The target is fibroblast growth factor 1, isoform X1, from the Mormon cricket Anabrus simplex, and the binder is a nanobody.

Target sequence: MSTRSCVTVFVLLLSRLCIDRFEFTSGEWPQPVREGNPHFNRRLQLVSETGYYLTILPNGHVKGADEDSDPYTILDVLAAGVGKVKLRGVETGLYLAMDDRGILYGSDDHQDGSTVFIERPFAQYNTYESKEHRGWFVAIRKNGTAKPGPHTKLSQKSTKFLPVRGD

Starting nanobody: EVQLVESGGGLVQAGGSLRLSCAASGFTSSKYIRTWYRQAPGKEREWVAAIQSKGTIFYADSVKGRFTISRDNSKNTVYLQMNSLKPEDTAVYYCNVRLLGSRDGGRDYWGQGTQVTVSS

Co-folded model of the target and the binder:
């Protein structure tokens, strides 16, 4: 049951997120990739399995918020290559980034490689692995704090995010 | 090394005003966020106002319309003008620099804080 459920949810979530990956970092008009039913929603929230909305605050801190109405939880998903994304806080204009210690922060430099994440499905969730620090994942703890990359593993609830379409 | 010095705190009656200053030195990065935080006794430290290096400004809902952040780049100083002060604004106020580079991103530097006390 669990293994087959993962495959099913993966296909559905990936299809929606693939539409959001039409954007490239190198240009204003990325080449569209059309597979299945294209979806033009670039704006969403990411809810961790630990129950928090991924949040990029005006002070550059990254944490979880427990309210879906918090404006700092709204993200744009931008394509950064095949299977790669950047996550930009809509309100702040800051990009999710991970430093060489594995600390999440909001960056105003979208050209920085620290802002690139590998997006992979995991059951009904997605995981976000740092491209520059392979093996380190975006994670929100049960208490709403960001977990440093070195302490992250794919098996943990904290690394699993459900995309929620916002309007 | 990064150094931050706050000044301007004190005791004021409700409805009054104070202006805090935070002089900074020791960083050369053009990518940063300057933030005022406060911490009341027994409460978590909370951000109240932030200014990004490009000039974009944000306020926490609790202070919108009453507090104004500004900066003077020639003095490398940020200010917090606090008007219409309320007893619930009583806290130690801290200034902060958060660096945004890939090697030093997520690093915070703090001043020692300045006490603001608003009496009824």
């Amino acid at each position: 049951m669990s293994t087959r459920s993962c495959v099913t949810v993966f296909v559905l979530l990936l299809s929606r997120l693939c539409i959001d990956r039409f954007e490239f970092t190198s240009g204003e008009w990325p080449q569209p990739v059309r597979e299945g039913n294209p979806h033009f929603n670039r704006r969403l929230q990411l809810v961790s399995e630990t129950g928090y909305y991924l949040t990029i605050l005006p002070n550059g801190h990254v944490k979880g918020a427990d309210e879906d109405s918090d404006p700092y939880t709204i993200l744009d998903v931008l394509a950064a290559g095949v299977g790669k994304v950047k996550l930009r806080g809509v309100e702040t204009g800051l990009y999710l980034a991970m430093d060489d210690r594995g600390i999440l922060y909001g960056s105003d430099d979208h050209q920085d490689g620290s802002t690139v994440f590998i997006e992979r499905p995991f059951a009904q969730y997605n995981t976000y692995e740092s491209k520059e620090h392979r093996g380190w994942f975006v994670a929100i703890r049960k208490n709403g704090t960001a977990k440093p990359g070195p302490h992250t593993k794919l098996s943990q609830k904290s690394t699993k995010f459900l995309p929620v379409r916002g309007d | 090394e990064v150094q931050l010095v706050e000044s301007g705190g004190g005791l004021v009656q409700a409805g009054g005003s104070l202006r805090l200053s935070c002089a900074a030195s020791g960083f050369t990065s053009s990518k940063y966020i300057r933030t005022w935080y406060r911490q009341a006794p027994g409460k978590e430290r909370e951000w109240v106002a932030a200014i990004q290096s490009k000039g974009t400004i944000f306020y926490a809902d609790s202070v919108k319309g009453r507090f104004t952040i500004s900066r003077d780049n020639s003095k490398n100083t940020v200010y917090l003008q606090m008007n219409s002060l309320k007893p619930e604004d009583t806290a130690v106020y801290y200034c902060n620099v958060r660096l945004l580079g890939s090697r030093d991103g997520g690093r915070d530097y703090w001043g020692q804080g300045t006490q603001v006390t608003v009496s009824s």

Residues are numbered sequentially along each chain, not by an antibody scheme. The site on the target includes a loop bearing P58 and N59, the adjoining strand residues G60 and H61, and a nearby surface around E91, T92 and L94. Beside these lies a largely acidic stretch running from D99 through R101 and Y105 to D112. At the outset, nanobody residues I33, T35, Y37, W47, A50 and F58 gather around target P58 and N59, while CDR3 reaches toward H61 and the acidic stretch.

All structures and effects here are computed, from comparisons of predicted interfaces, and none is measured. Each variant is built on the baseline, the best design up to that point, and judged against it.

The swap G106V, in CDR3, is predicted to be helpful. The glycine only grazes target R101 and Y105, whereas the valine packs against Y105 and hydrogen-bonds to D99 through its backbone. A branched hydrophobic side chain can cover an aromatic ring and restrain a flexible loop. This apparently outweighs the polar contacts that nanobody R103, G105 and D108 give up with target D100, R101 and H61. The variant becomes the baseline.

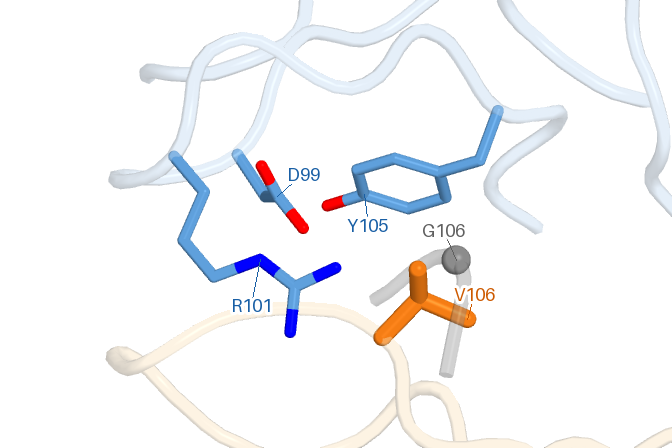
G106V is shown with target D99, R101 and Y105, with the old side chain in gray, the new one in orange and target residues in blue. These views use one predicted model apiece and draw its polar contacts as dashes; some don't hold up in repeat predictions, and the text doesn't count them.

Combining S29F in CDR1, S53P in CDR2 and V106G in CDR3 is predicted to be very harmful. Position 29 makes no stable contact in either form, and position 53 only skims target D108. Restoring glycine at 106 removes the packing on target Y105 and the bond to D99, and nanobody K31 also loses a salt bridge to target D109. The reversal probably contributes, although the other swaps may disturb their own loops. The baseline stands.

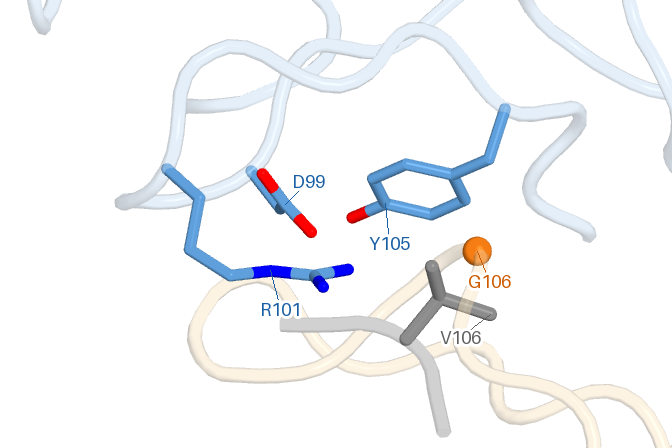
V106G is shown beside target D99, R101 and Y105.

For D108E alone, in the nanobody's CDR3, the prediction is severe harm. The longer glutamate hydrogen-bonds to target H61, which the baseline's aspartate hardly reaches. Elsewhere, nanobody K31 switches its salt bridge from target D109 to D112, and Q52 gains bonds to the backbone of target G106 and D108. However, nanobody T35 and W47 lose their packing on target N59 and Y72. The new polar contacts seem a poor trade for that fit, and the swap is dropped.

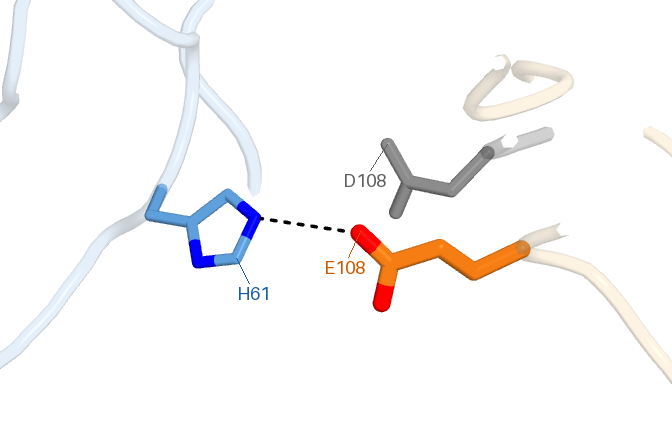
The nanobody swap D108E is shown with target H61.

A variant with A50G and F58K in CDR2 and G105K in CDR3 is also predicted to be very harmful, and no reliable binding pose emerges. In the baseline, nanobody A50 and F58 both rest on target P58, with F58 also covering E91 and T92, while G105 only brushes D99. Removing a methyl group and an aromatic ring plausibly strips the proline of its nonpolar cover, but the swaps cannot be judged separately. None is kept.

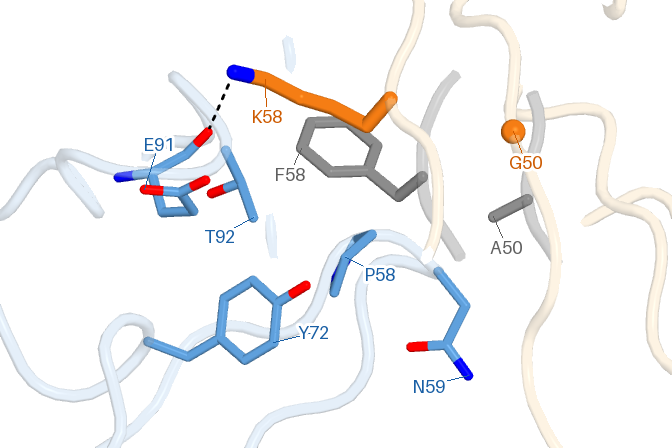
F58K and A50G are shown among target P58, N59, Y72, E91 and T92.

Reversing charges in CDR3 with R98E and D108R is predicted to be harmful. Nanobody R98 packs on target G60 and H61 and hydrogen-bonds to both, whereas E98 only grazes N59 and H61. The new R108 packs on H61 and bonds to it, but the pose shifts. Nanobody W47 leaves target Y72, and V106 loses its hold on D99 and Y105. Contact with the histidine apparently cannot make up for the displacement, so the baseline is unchanged.

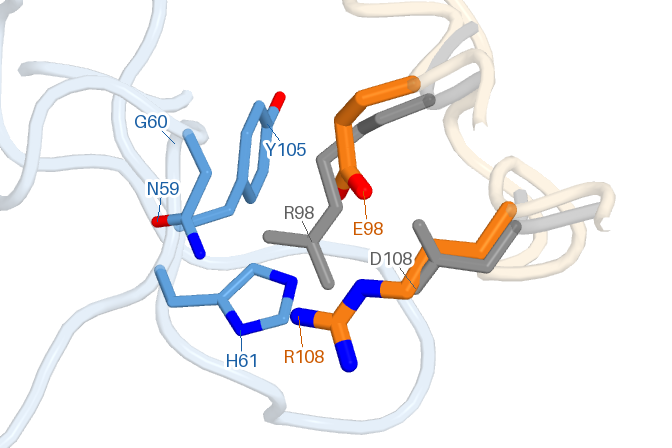
R98E and D108R are shown near target N59, G60, H61 and Y105.

Strong harm is predicted for the single CDR2 swap A50L. The alanine packs on target P58, and the leucine reaches N59 as well, while nanobody Q52 gains a bond to the P58 backbone. Yet nanobody T35 loses N59, and W47 loses both P58 and Y72. The larger side chain probably crowds a snug space and keeps its neighbors off the target. Alanine is retained.

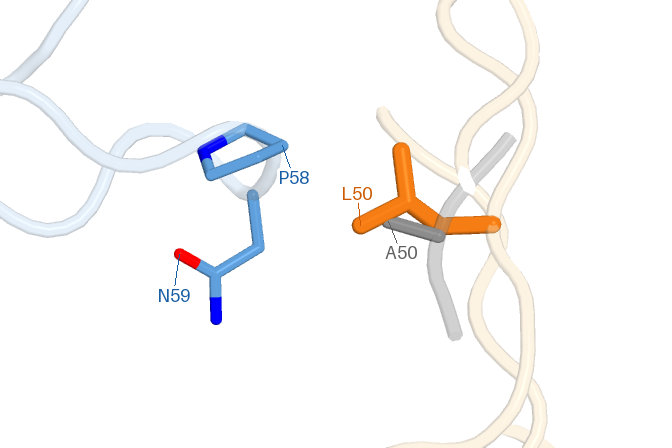
A50L is shown against target P58 and N59.

Together, I33L in CDR1, A50Y in CDR2 and D104R in CDR3 are predicted to be highly harmful, leaving the complex without a dependable pose. In the baseline, nanobody I33 packs on target N59 and A50 on P58, while D104 has no lasting contact. Tyrosine is likely too bulky where leucine already fares badly, though the other swaps may share the blame. The variant is set aside.

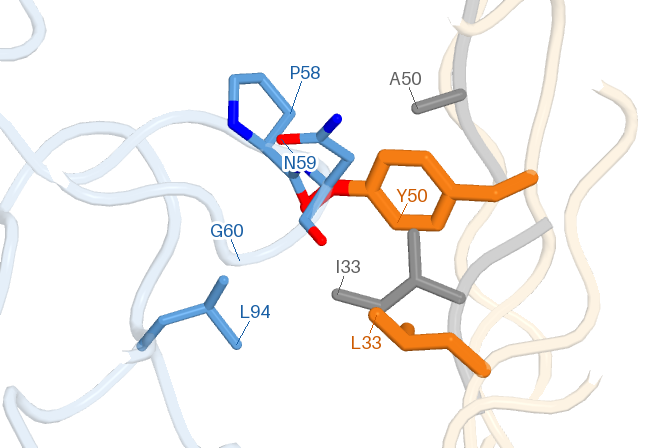
A50Y and I33L are shown with target P58, N59, G60 and L94.

The CDR3 swaps R98H, D104N and R107G are jointly predicted to be very harmful, and the nanobody cannot be placed with confidence. They replace the arginine that lies across target G60 and H61, an aspartate with no stable partner, and an arginine close to the like charge of target R101. Relieving that repulsion might be expected to help, but a glycine could also loosen the loop. The contacts do not identify the cause, and the baseline remains.

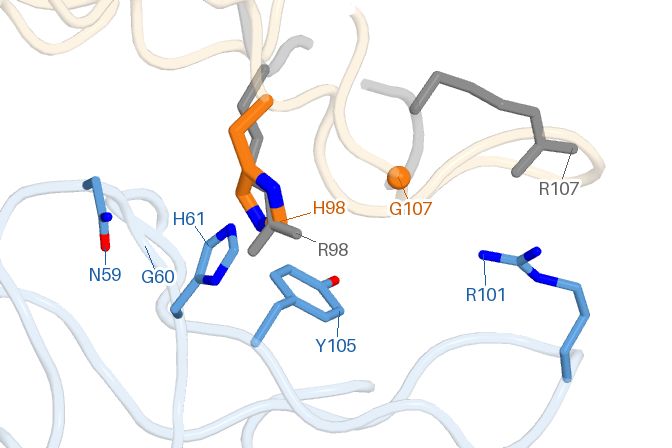
R98H and R107G are shown around target N59, G60, H61, R101 and Y105.

Pairing F58W in CDR2 with L100G in CDR3 leads to a prediction of serious harm, again with no trustworthy pose. Nanobody F58 normally packs on target P58, E91 and T92, and L100 on Y105. Tryptophan may overfill the first surface, and glycine has no side chain to offer the second. Either could explain the result, and neither is carried forward.

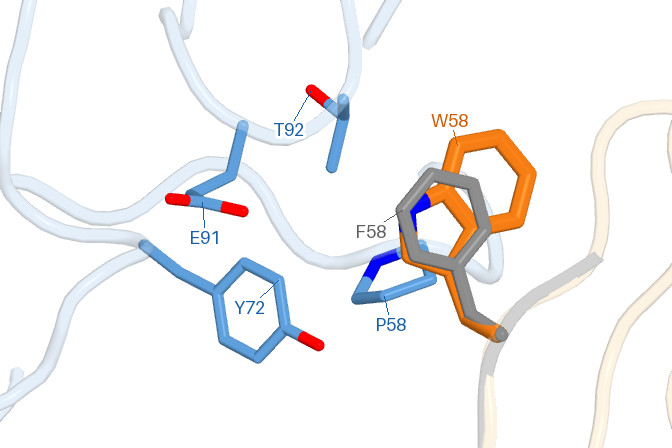
F58W, with the variant laid onto the baseline's pose, is shown beside target P58, Y72, E91 and T92.

The combination of I33L, Q52T and G105E, one in each CDR, is predicted to be strongly harmful and yields no convincing pose. In the baseline, nanobody I33 sits on target N59, Q52 hydrogen-bonds to the T92 backbone, and G105 lies near D99. Threonine may be too short for that bond, glutamate may be repelled by the acidic stretch, and leucine changes the shape presented to N59. These possibilities remain unresolved, and the swaps are discarded.

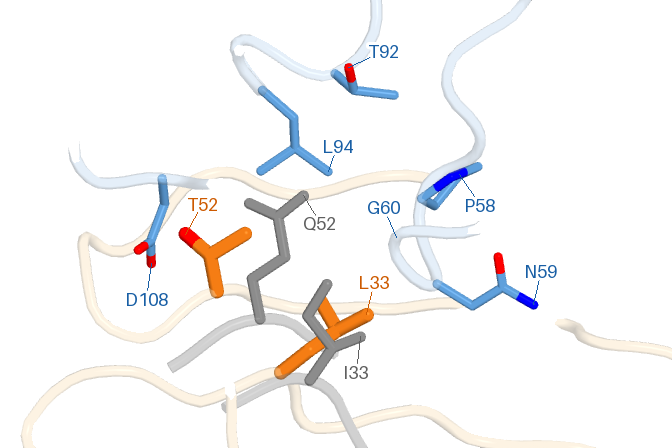
I33L and Q52T are shown with target P58, N59, G60, T92, L94 and D108.

On its own, R98N in CDR3 is predicted to be harmless, leaving the design about level with the baseline. The asparagine gives up the arginine's contacts with target G60 and H61 and bonds to the N59 backbone instead. Nanobody V106 loses target D99 and Y105, but L100 packs on target D108, R103 regains its salt bridge to D100, and G105 bonds to R101 again. Gains and losses appear to cancel, so position 98 does not seem to need a positive charge. With no advantage, the swap is not adopted.

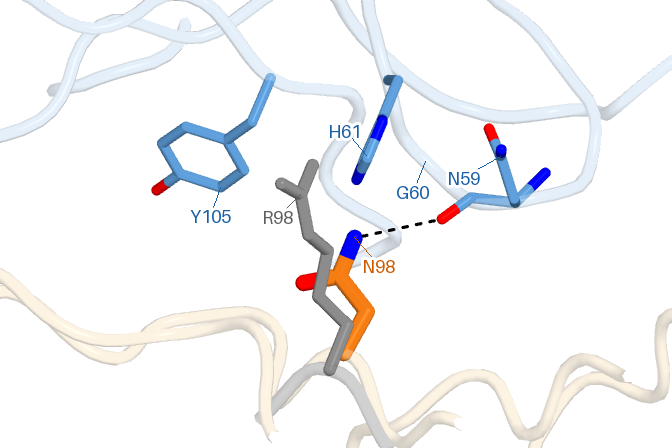
R98N is shown near target N59, G60, H61 and Y105.

When A50G in CDR2 accompanies V106I in CDR3, the predicted effect is very harmful, and the pose becomes uncertain. Glycine removes the methyl group that rests on target P58, and isoleucine enlarges the residue that meets D99 and Y105. Both variants containing A50G fare badly, which casts suspicion on it, but neither isolates it. The baseline keeps A50 and V106.

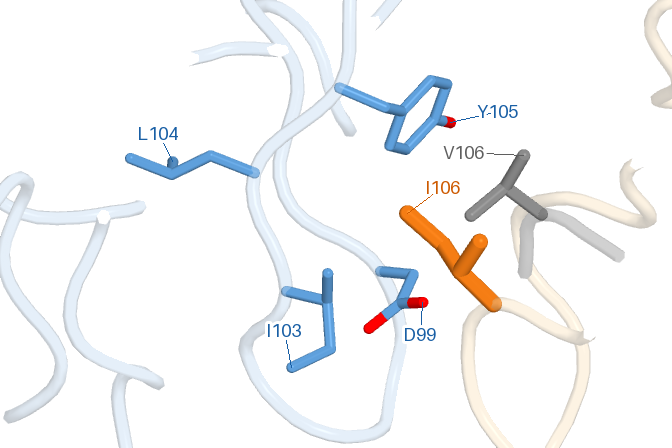
V106I is shown with target D99, I103, L104 and Y105.

Introducing R98L, G101S and D108E into CDR3 is predicted to be helpful. The leucine packs on target G60 without the arginine's hydrogen bonds, and E108 bonds to H61. Position 101, previously without a stable contact, now brushes target D99 and Y105, and neighboring S102 gains a backbone-to-backbone bond with target D100. Since D108E alone is predicted to be very harmful, its effect evidently depends on context. A shorter, neutral residue at 98 may let the glutamate reach H61 without disturbing the rest, though S101 could also contribute. All three swaps enter the baseline.

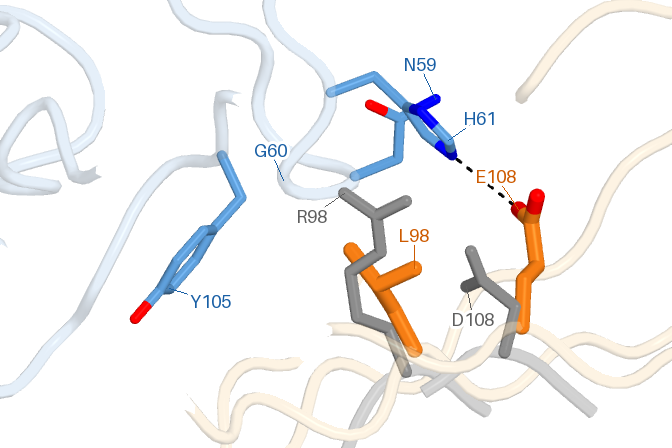
R98L and D108E are shown beside target N59, G60, H61 and Y105.

With K31S in CDR1 and L98F in CDR3, the change is again predicted to be helpful. The serine trades the lysine's packing and salt bridge with target D109 for a hydrogen bond to target D108. The phenylalanine extends the leucine's contact with G60 to H61 and Y105, rings that suit an aromatic partner. In addition, nanobody L100 packs on target D108, the S102 backbone bonds to Y105, and V106 reaches I103. Broader packing is a plausible explanation, but the credit cannot be divided between the swaps. This variant is the new baseline.

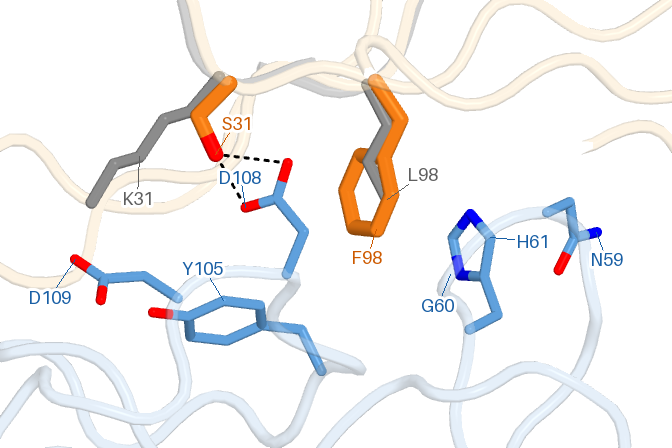
L98F and K31S are shown with target N59, G60, H61, Y105, D108 and D109.

A variant carrying I33V in CDR1, Y59A in CDR2 and L100F in CDR3 is predicted to be harmful. The smaller valine keeps target N59 but loses L94, and the alanine gives up a faint contact with Y72. The phenylalanine still packs on Y105 but meets target G106 in place of D108, while nanobody S102 loses its bonds to target D100, Y105 and D112. The ring may push this part of CDR3 out of position, although the lost packing at 33 could matter too. These swaps are not kept.

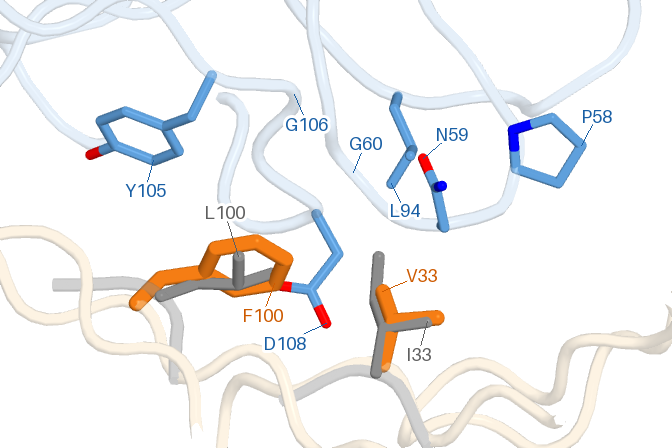
L100F and I33V are shown among target P58, N59, G60, L94, Y105, G106 and D108.

The best design overall therefore differs from the start by K31S, R98F, G101S, G106V and D108E. It is predicted to be far better than the starting nanobody, and its interface is modeled with confidence.

Final nanobody: EVQLVESGGGLVQAGGSLRLSCAASGFTSSSYIRTWYRQAPGKEREWVAAIQSKGTIFYADSVKGRFTISRDNSKNTVYLQMNSLKPEDTAVYYCNVFLLSSRDGVREYWGQGTQVTVSS

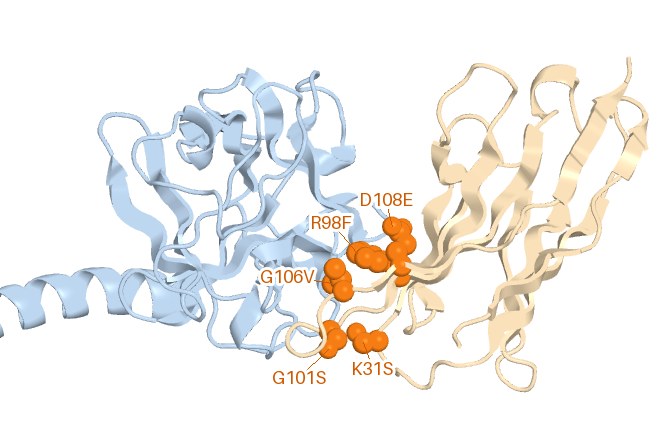
The whole final complex is shown with the target in pale blue, the nanobody in pale orange and the side chains that differ from the start as orange spheres.

For this target, the predictions favor a close fit around P58 and N59. On the nanobody, that means a small alanine at 50, aromatic W47 and F58 against the proline, and I33, T35 and Y37 around the asparagine, with Q52 reaching the target's T92 backbone. They also favor hydrophobic CDR3 side chains around target Y105: phenylalanine at 98, which covers G60 and H61 as well, leucine at 100 and valine at 106. Polar residues complete the modeled interface. Nanobody S31, S53 and K54 meet target D108, S102 bonds to D100, Y105 and D112, and E108 bonds to H61, though that glutamate is favored only alongside changes at 98 and 101.

The predictions argue most directly against extra bulk at nanobody position 50 and against glutamate at 108 while arginine remains at 98. With less certainty, since the swaps come in groups, they disfavor glycine at 50, 100 or 106, charged residues at 105, and replacing I33 or F58. Despite the target's acidic stretch, they give little reason to preserve salt bridges or add hydrogen bonds at the expense of packing.